The target was tRNA-uridine aminocarboxypropyltransferase from Betaproteobacteria.

Target sequence: MSAVSTRARCAQCLRPERTCLCPLVQPVPHAVQLLVLQHPEEELQAKGTGRLLHLCLPASRLAVGEAFEPAQLQALLHAPWQAGDAPRQAVLLYPETPHGDQLGLARQAPWPQPAPCPEDLRLVVLDATWRKSRKMLYLNPGLQALPRLALQGDLPASRYGALRKAHAPGQLSTLEAAVCALQRLAPAGPSLQPLRDAFEGLLALHALHRPE

Starting minibinder sequence: MTTEEILKYLEEIIEDDKFLEKYGLTKEAMKELKEDLEKYPNEPWIRFMARDASLSYEKFLKAQ

Backbone model:
């Protein structure tokens, strides 16, 4: 007879209850809607930041998948999320692909005109390693077609490298990248410091539970 | 671009710290990609990723 120990997991953050992320969360109502598309391999990743990001932003949704059904993706990206909501313009937080035509990608739409207000936007982030995010882009023409917000140049120093050894210097976690994007899209919006604090709490949590 | 040309570019990318840093890539990710292409040279998504990296690197070299 099996004596399998079962470990309770928090229903919200999906981590074991003793390392639950929820105490770190101070929600920030934000005018930009956030859609987190999480690769399945990130769903239970202890060092991932995508679910923490989602928990910190009440105006967000998280969907797990690699290849989405086209109708499902269309609804996630473009449909109003609640009855009576105005439609939103989906934009993808992702580097430009200047040779996309050579790669057979769908034509990327130009940035919305006239320049959108934060209340008009749905920011789409891919919560995945670089390799998996490229696969998600390849498999989903609906993502390929979105206007892009690329965070090139003036990137802040990332704290994520201390958390994941495979992280290259200067690479941002999903949460750090989203904070930068939200700041750029809504400069007069509410402070995003609670998200940065939550991220610092995640780093501290892993430092306490990591052998030295 | 042939598989051999792509593999040659990936070998160069792995050792080019300036390119890796500029494009937010790691040596480990590029080594995995090279191994995947060697094992599955006709897998479309692997080939897509490898061609993407190679074309990006080709343009990077021309801009130097």

All structures and binding outcomes described here were computed, and none was measured.

## Variant 1: W45Q

W45, in the binder's fourth helix, lay against the target's R131, K135 and Y138. Under W45Q, predicted binding was far worse, and the starting design remained the running best. The variant could not be placed reliably on the target. Glutamine probably lacked the broad, flat face needed to cover a tyrosine ring and the hydrocarbon stems of two basic side chains.

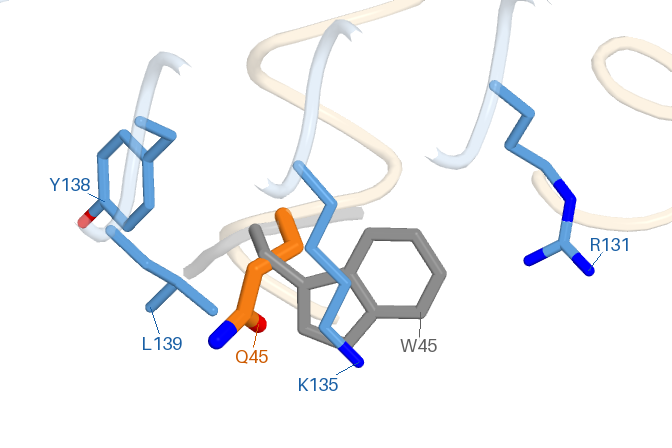
W45Q beside target R131, K135, Y138 and L139, with the old side chain in gray, the new one in orange and target residues in blue. In every panel, a dashed line is a polar contact in that particular model; the text goes by what most predictions agree on, which may be fewer bonds.

## Variant 2: E32D

E32, in the binder's third helix, formed a salt bridge with target R131. In simulations of the complex, the E32D variant bound about as favorably as the running best, and it was not kept. Aspartate, one carbon shorter, only grazed R131. The bridge apparently contributed little, perhaps because binder D36 also paired with that arginine.

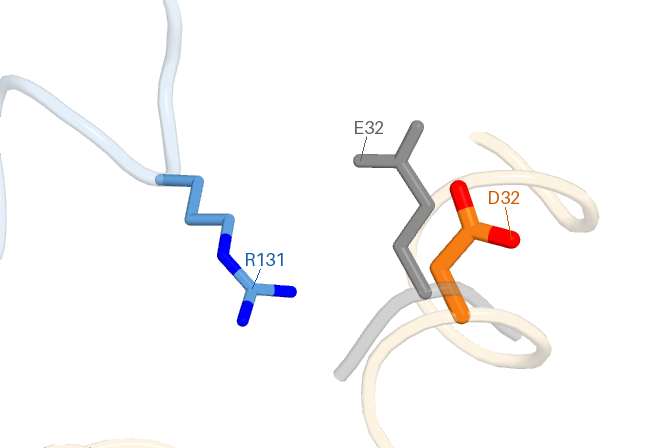
E32D beside target R131.

## Variant 3: F48R

F48, in the binder's fourth helix, nestled among target L103, L105, R134 and Y138. With F48R, predicted binding suffered badly, and no dependable arrangement of the complex emerged. A flexible, charged side chain was presumably a poor match for two leucines and a tyrosine, and R134 may have repelled it.

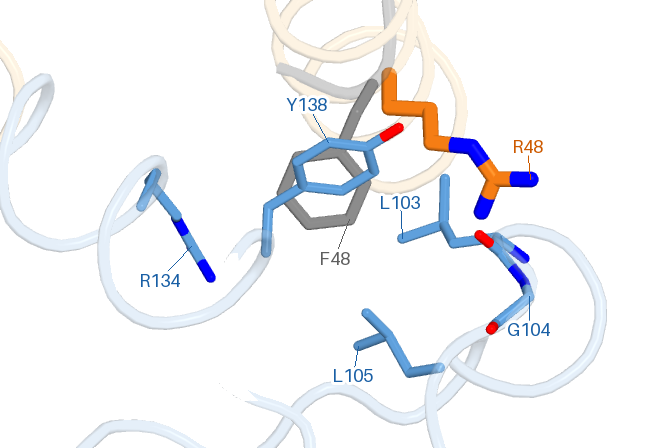
F48R laid onto the earlier design's pose, with target L103, G104, L105, R134 and Y138.

## Variant 4: A29Q

A29, in the binder's third helix, scarcely reached target W130. Under A29Q, modelled binding was better, and this variant became the running best. Q29 rested against W130, suggesting that the longer side chain covered a part of the indole ring that alanine's methyl group could not.

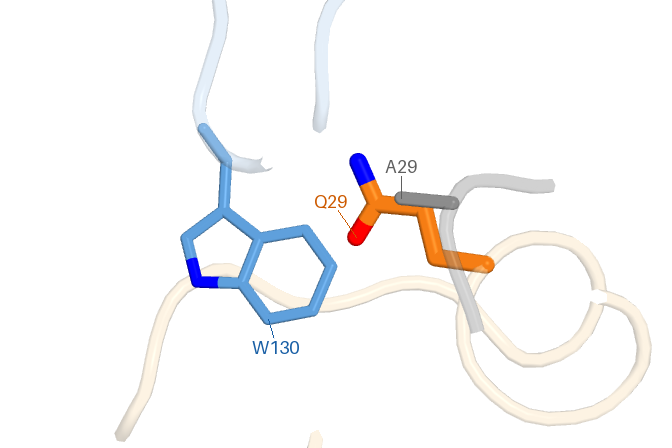
A29Q beside target W130.

## Variant 5: L33Y

L33, a turn further along the binder's third helix, brushed target W130 and R131. The L33Y variant was predicted to bind less favorably than the running best. Y33 made a hydrogen bond to W130, but binder M30 and M49 both lost their packing against that tryptophan, and binder P44 came away from target Y138. Making room for the ring seemed to cost more than the hydrogen bond returned.

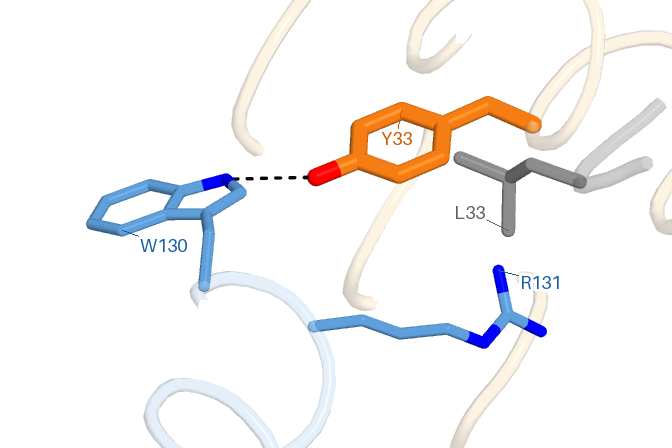
L33Y with target W130 and R131.

## Variant 6: L55A

L55, in the binder's fourth helix, leaned on target H99, Q102 and L103. With L55A, computed binding suffered. The binder's placement became uncertain, leaving no new contacts to interpret. Alanine suits a helix well, so the likelier problem was the loss of leucine's nonpolar reach toward those three residues.

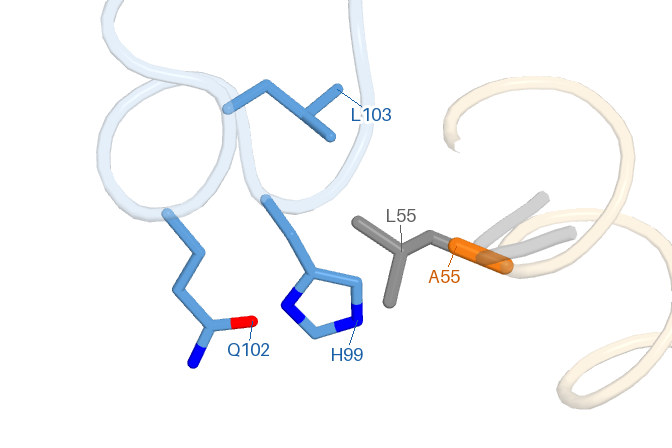
L55A with target H99, Q102 and L103.

## Variant 7: R51P

R51, in the binder's fourth helix, hydrogen-bonded to the backbone of target Q102 and lay along target L103. Under R51P, binding was predicted to be worse. P51 made no consistent contact, and the binder shifted. Its D36 gained packing with target R131 and a salt bridge to target R134, while its M49 traded target R131 for Y94. Binder F48 and D52 both lost L103. Proline has no backbone amide hydrogen, so it may have distorted the helix as well as removing arginine's contacts.

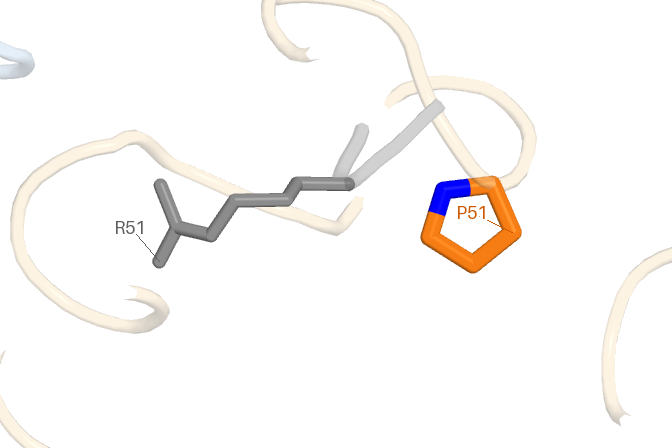
R51P, with the old binder laid onto the new pose.

## Variant 8: S56Y

S56, in the binder's fourth helix, made only glancing contact with target H99. In the modelled complex, the S56Y variant bound about as well as the running best, so serine stayed. Y56 hydrogen-bonded to the backbone of target E96 and settled against target P98 and H99, while binder P44 lost its packing with target Y138. The gains and the loss may have cancelled.

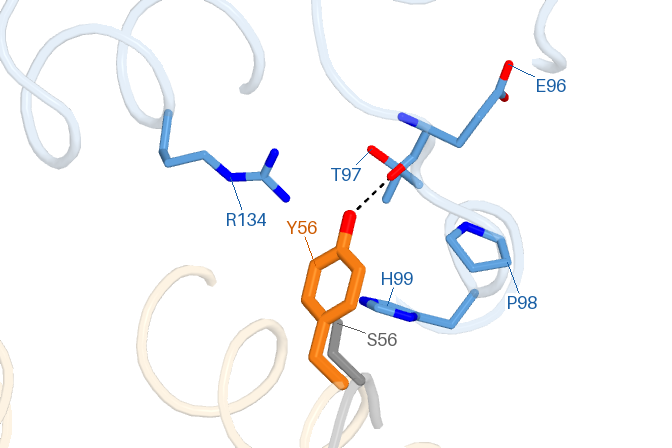
S56Y with target E96, T97, P98, H99 and R134.

## Variant 9: L55S

Binder L55 still bridged target H99, Q102 and L103 in the running best. With L55S, predicted binding suffered. S55 merely skimmed target P98 and H99, and binder M49 lost its hold on target W130. Since alanine and serine both fell short, this position probably needed a side chain large enough to fill the gap to the target.

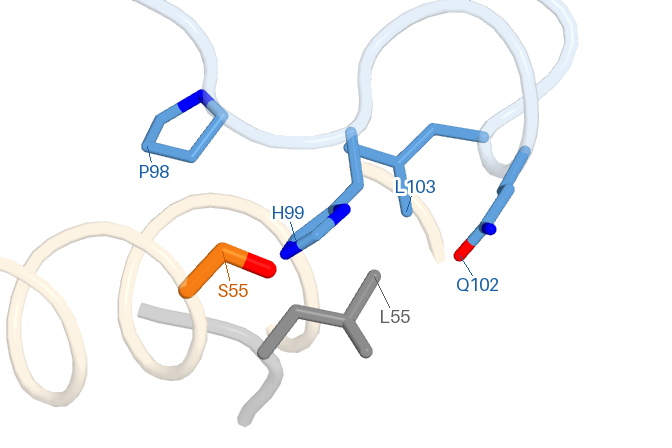
L55S with target P98, H99, Q102 and L103.

## Variant 10: D52T

D52, in the binder's fourth helix, sat against target L103 and formed a salt bridge with target R134. Under D52T, computed binding was much worse, and the complex had no trustworthy geometry. Neutral threonine could not replace the charge pairing, which plausibly mattered because nonpolar binder residues also crowded around R134. Its branching close to the backbone may have strained the helix too.

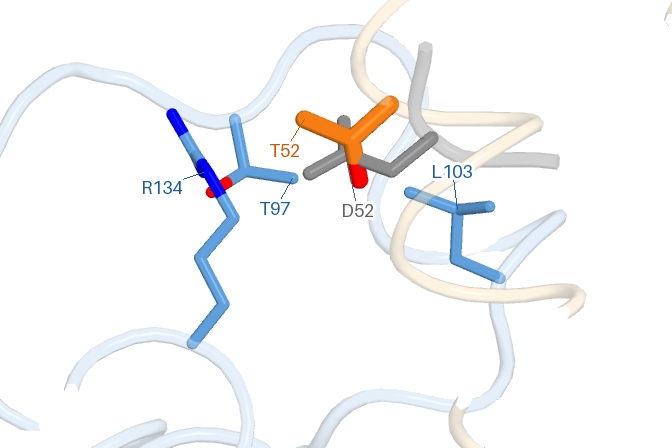
D52T with target T97, L103 and R134.

## Variant 11: W45F

The indole of binder W45 covered target R131, K135 and Y138. In simulations, the W45F variant bound far more favorably than the running best and replaced it, carrying A29Q along. F45 kept all three contacts and added target R134, although binder P44 lost its packing with Y138. The smaller ring probably seated more snugly, while preserving the aromatic face that glutamine had lacked.

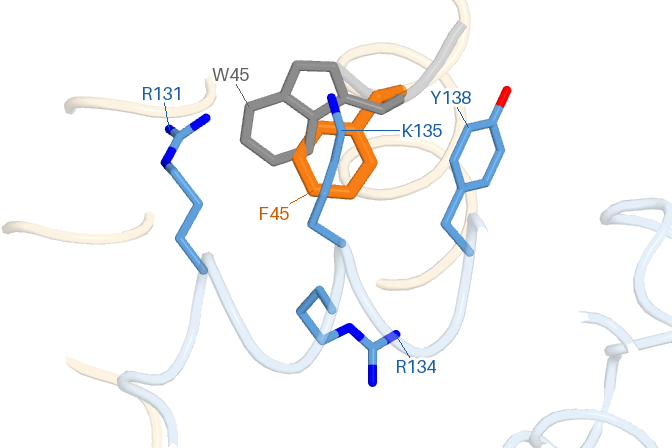
W45F with target R131, R134, K135 and Y138.

## Variant 12: F48N

Binder F48 now contacted target L103, L105 and Y138. With F48N, predicted binding fell sharply, and the binder found no convincing position. Asparagine is small and neutral whereas arginine is long and charged, so their similar outcomes pointed to a shared cause, the loss of a hydrophobic ring from this nonpolar patch.

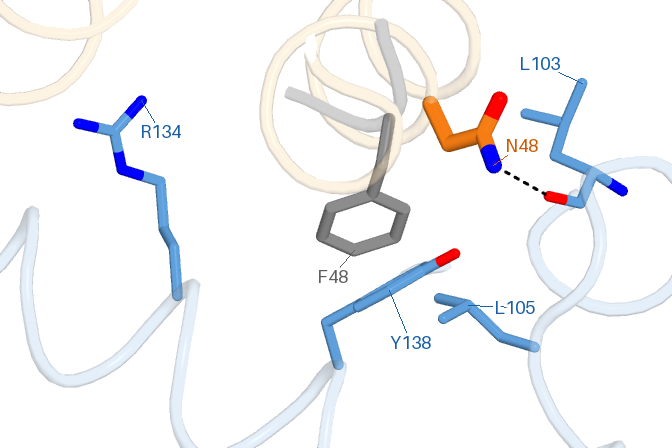
F48N with target L103, L105, R134 and Y138.

## Variant 13: G24S

G24, in a binder loop, hydrogen-bonded through its backbone to target Q171. Under G24S, modelled binding was essentially unaffected, and glycine was retained. S24 lay at the edge of contact with target A168 and Q171, without the hydrogen bond, while binder F48 gained packing against target R134. Either the loop bond was worth little, or the new packing made up for it.

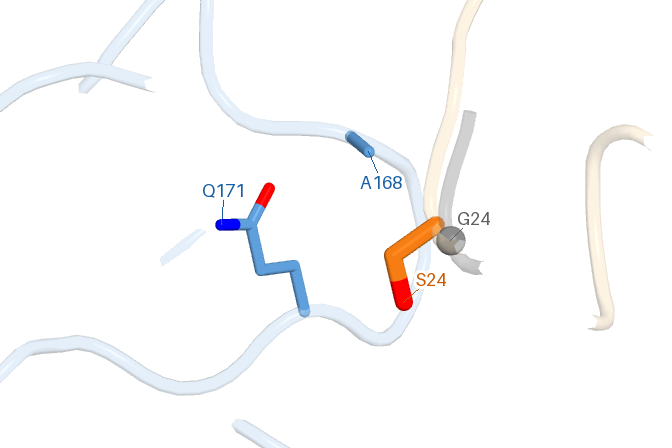
G24S with target A168 and Q171.

## Variant 14: M49F

M49, in the binder's fourth helix, was tucked among target W130, R131 and R134. The M49F variant was computed to bind far less favorably than the running best. F49 touched the same three residues, and binder Q29 lost its packing with W130. That change alone did not readily explain so large a drop. A rigid ring may have fitted awkwardly where methionine could bend.

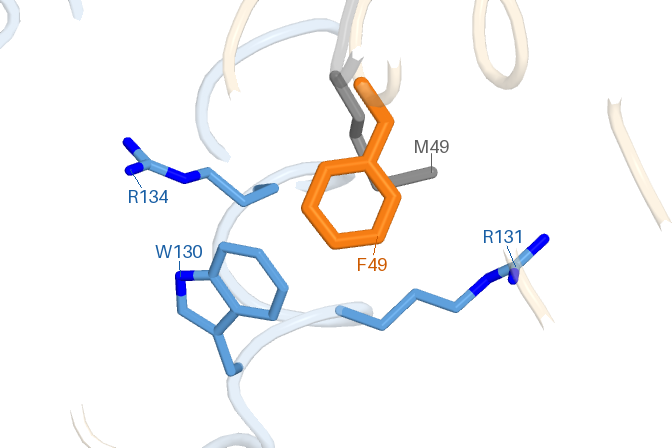
M49F with target W130, R131 and R134.

## Variant 15: K59D

K59, late in the binder's fourth helix, rested on target P98. With K59D, predicted binding improved, and the mutation joined A29Q and W45F in the running best. D59 packed against target H99 and formed a hydrogen bond with it. A carboxylate can accept a hydrogen bond from histidine, which probably offered more than lysine's contact with proline.

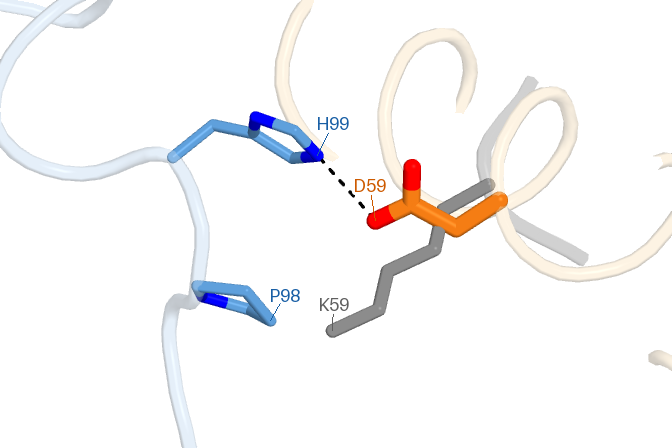
K59D with target P98 and H99.

## Variant 16: F45Y

Binder F45 lay against target R134, K135 and Y138 in the running best. Under F45Y, binding was predicted to be far worse. Y45 hydrogen-bonded to the backbone of target R131 and kept K135 and Y138, but no longer packed against R134. The added hydroxyl may have displaced the ring, or paid more to shed its water than the new bond recovered.

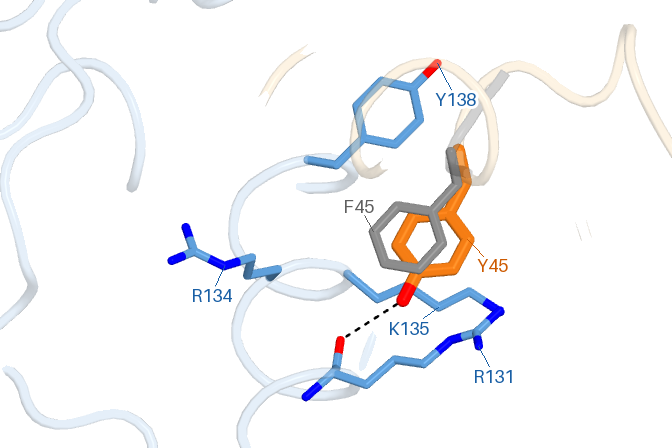
F45Y with target R131, R134, K135 and Y138.

## Variant 17: P44I

P44, at the beginning of the binder's fourth helix, only lightly touched target Y138. In simulations, the P44I variant bound much less favorably than the running best, and its position on the target was unresolved. So slight a contact could hardly account for this. Proline often suits the first turn of a helix, and it may have helped to position binder F45 and F48.

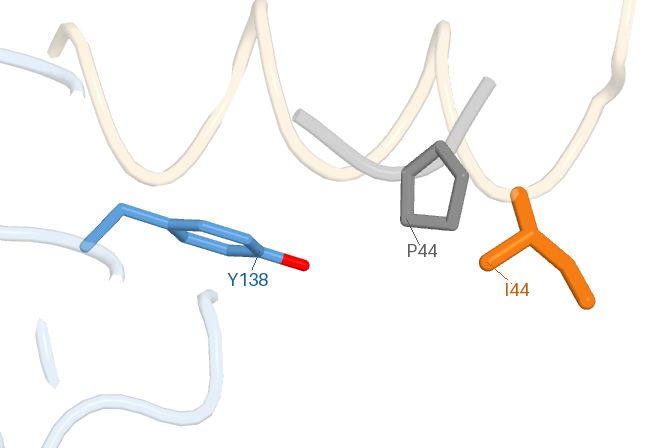
P44I laid onto the earlier design's pose, beside target Y138.

## Variant 18: M49Q

Binder M49 still occupied the space between target W130, R131 and R134. With M49Q, modelled binding suffered greatly. Q49 packed against R131 and hydrogen-bonded to it but gave up W130 and R134, and binder L55 lost target Q102. Glutamine resembles methionine in length and flexibility, so its polar tip was the likely liability.

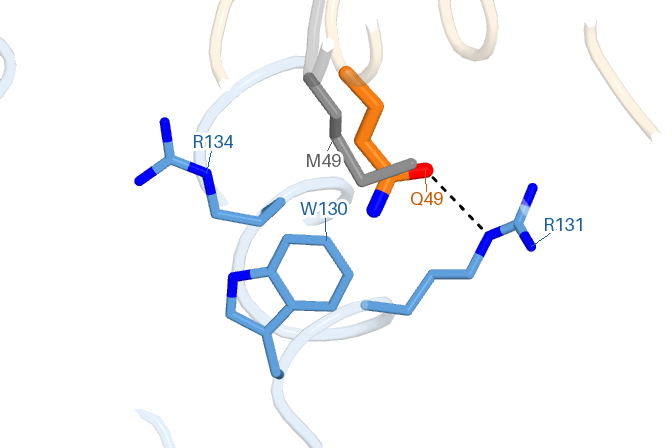
M49Q with target W130, R131 and R134.

## The overall best

The best design carried A29Q, W45F and K59D. It was predicted to bind far better than the starting design, and its interface was modelled with confidence.

Final sequence: MTTEEILKYLEEIIEDDKFLEKYGLTKEQMKELKEDLEKYPNEPFIRFMARDASLSYEDFLKAQ

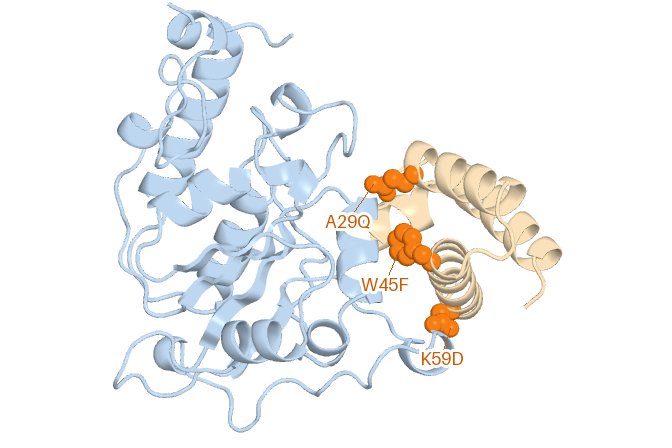
The whole final complex, with the target in pale blue, the binder in pale orange and the side chains that differ from the start as orange spheres.

## What this target wants

The predictions favored an interface carried by the binder's fourth helix. Phenylalanine was the best residue tried at position 45, against target R134, K135 and Y138, and at position 48, against target L103, L105, R134 and Y138. Position 49 preferred flexible, nonpolar methionine beside target W130, and position 52 preferred aspartate paired with target R134. Binder R51 and L55 supplied the reach to target Q102 and L103, while binder P44 appeared to matter for shape.

Around that core, the predictions favored glutamine at binder position 29 to cover target W130, and aspartate at 59 to hydrogen-bond with target H99. Binder positions 24, 32 and 56 each tolerated the one mutation tried.

They disfavored glutamine or tyrosine at binder position 45, polar or charged residues at 48, a rigid ring or an amide at 49, and small side chains at 55. Tyrosine at 33, isoleucine at 44, proline at 51 and threonine at 52 were also best avoided. At positions 33, 45 and 49, a new hydrogen bond came with lost packing and weaker predicted binding, so polar contacts were best added where they left the core packing intact.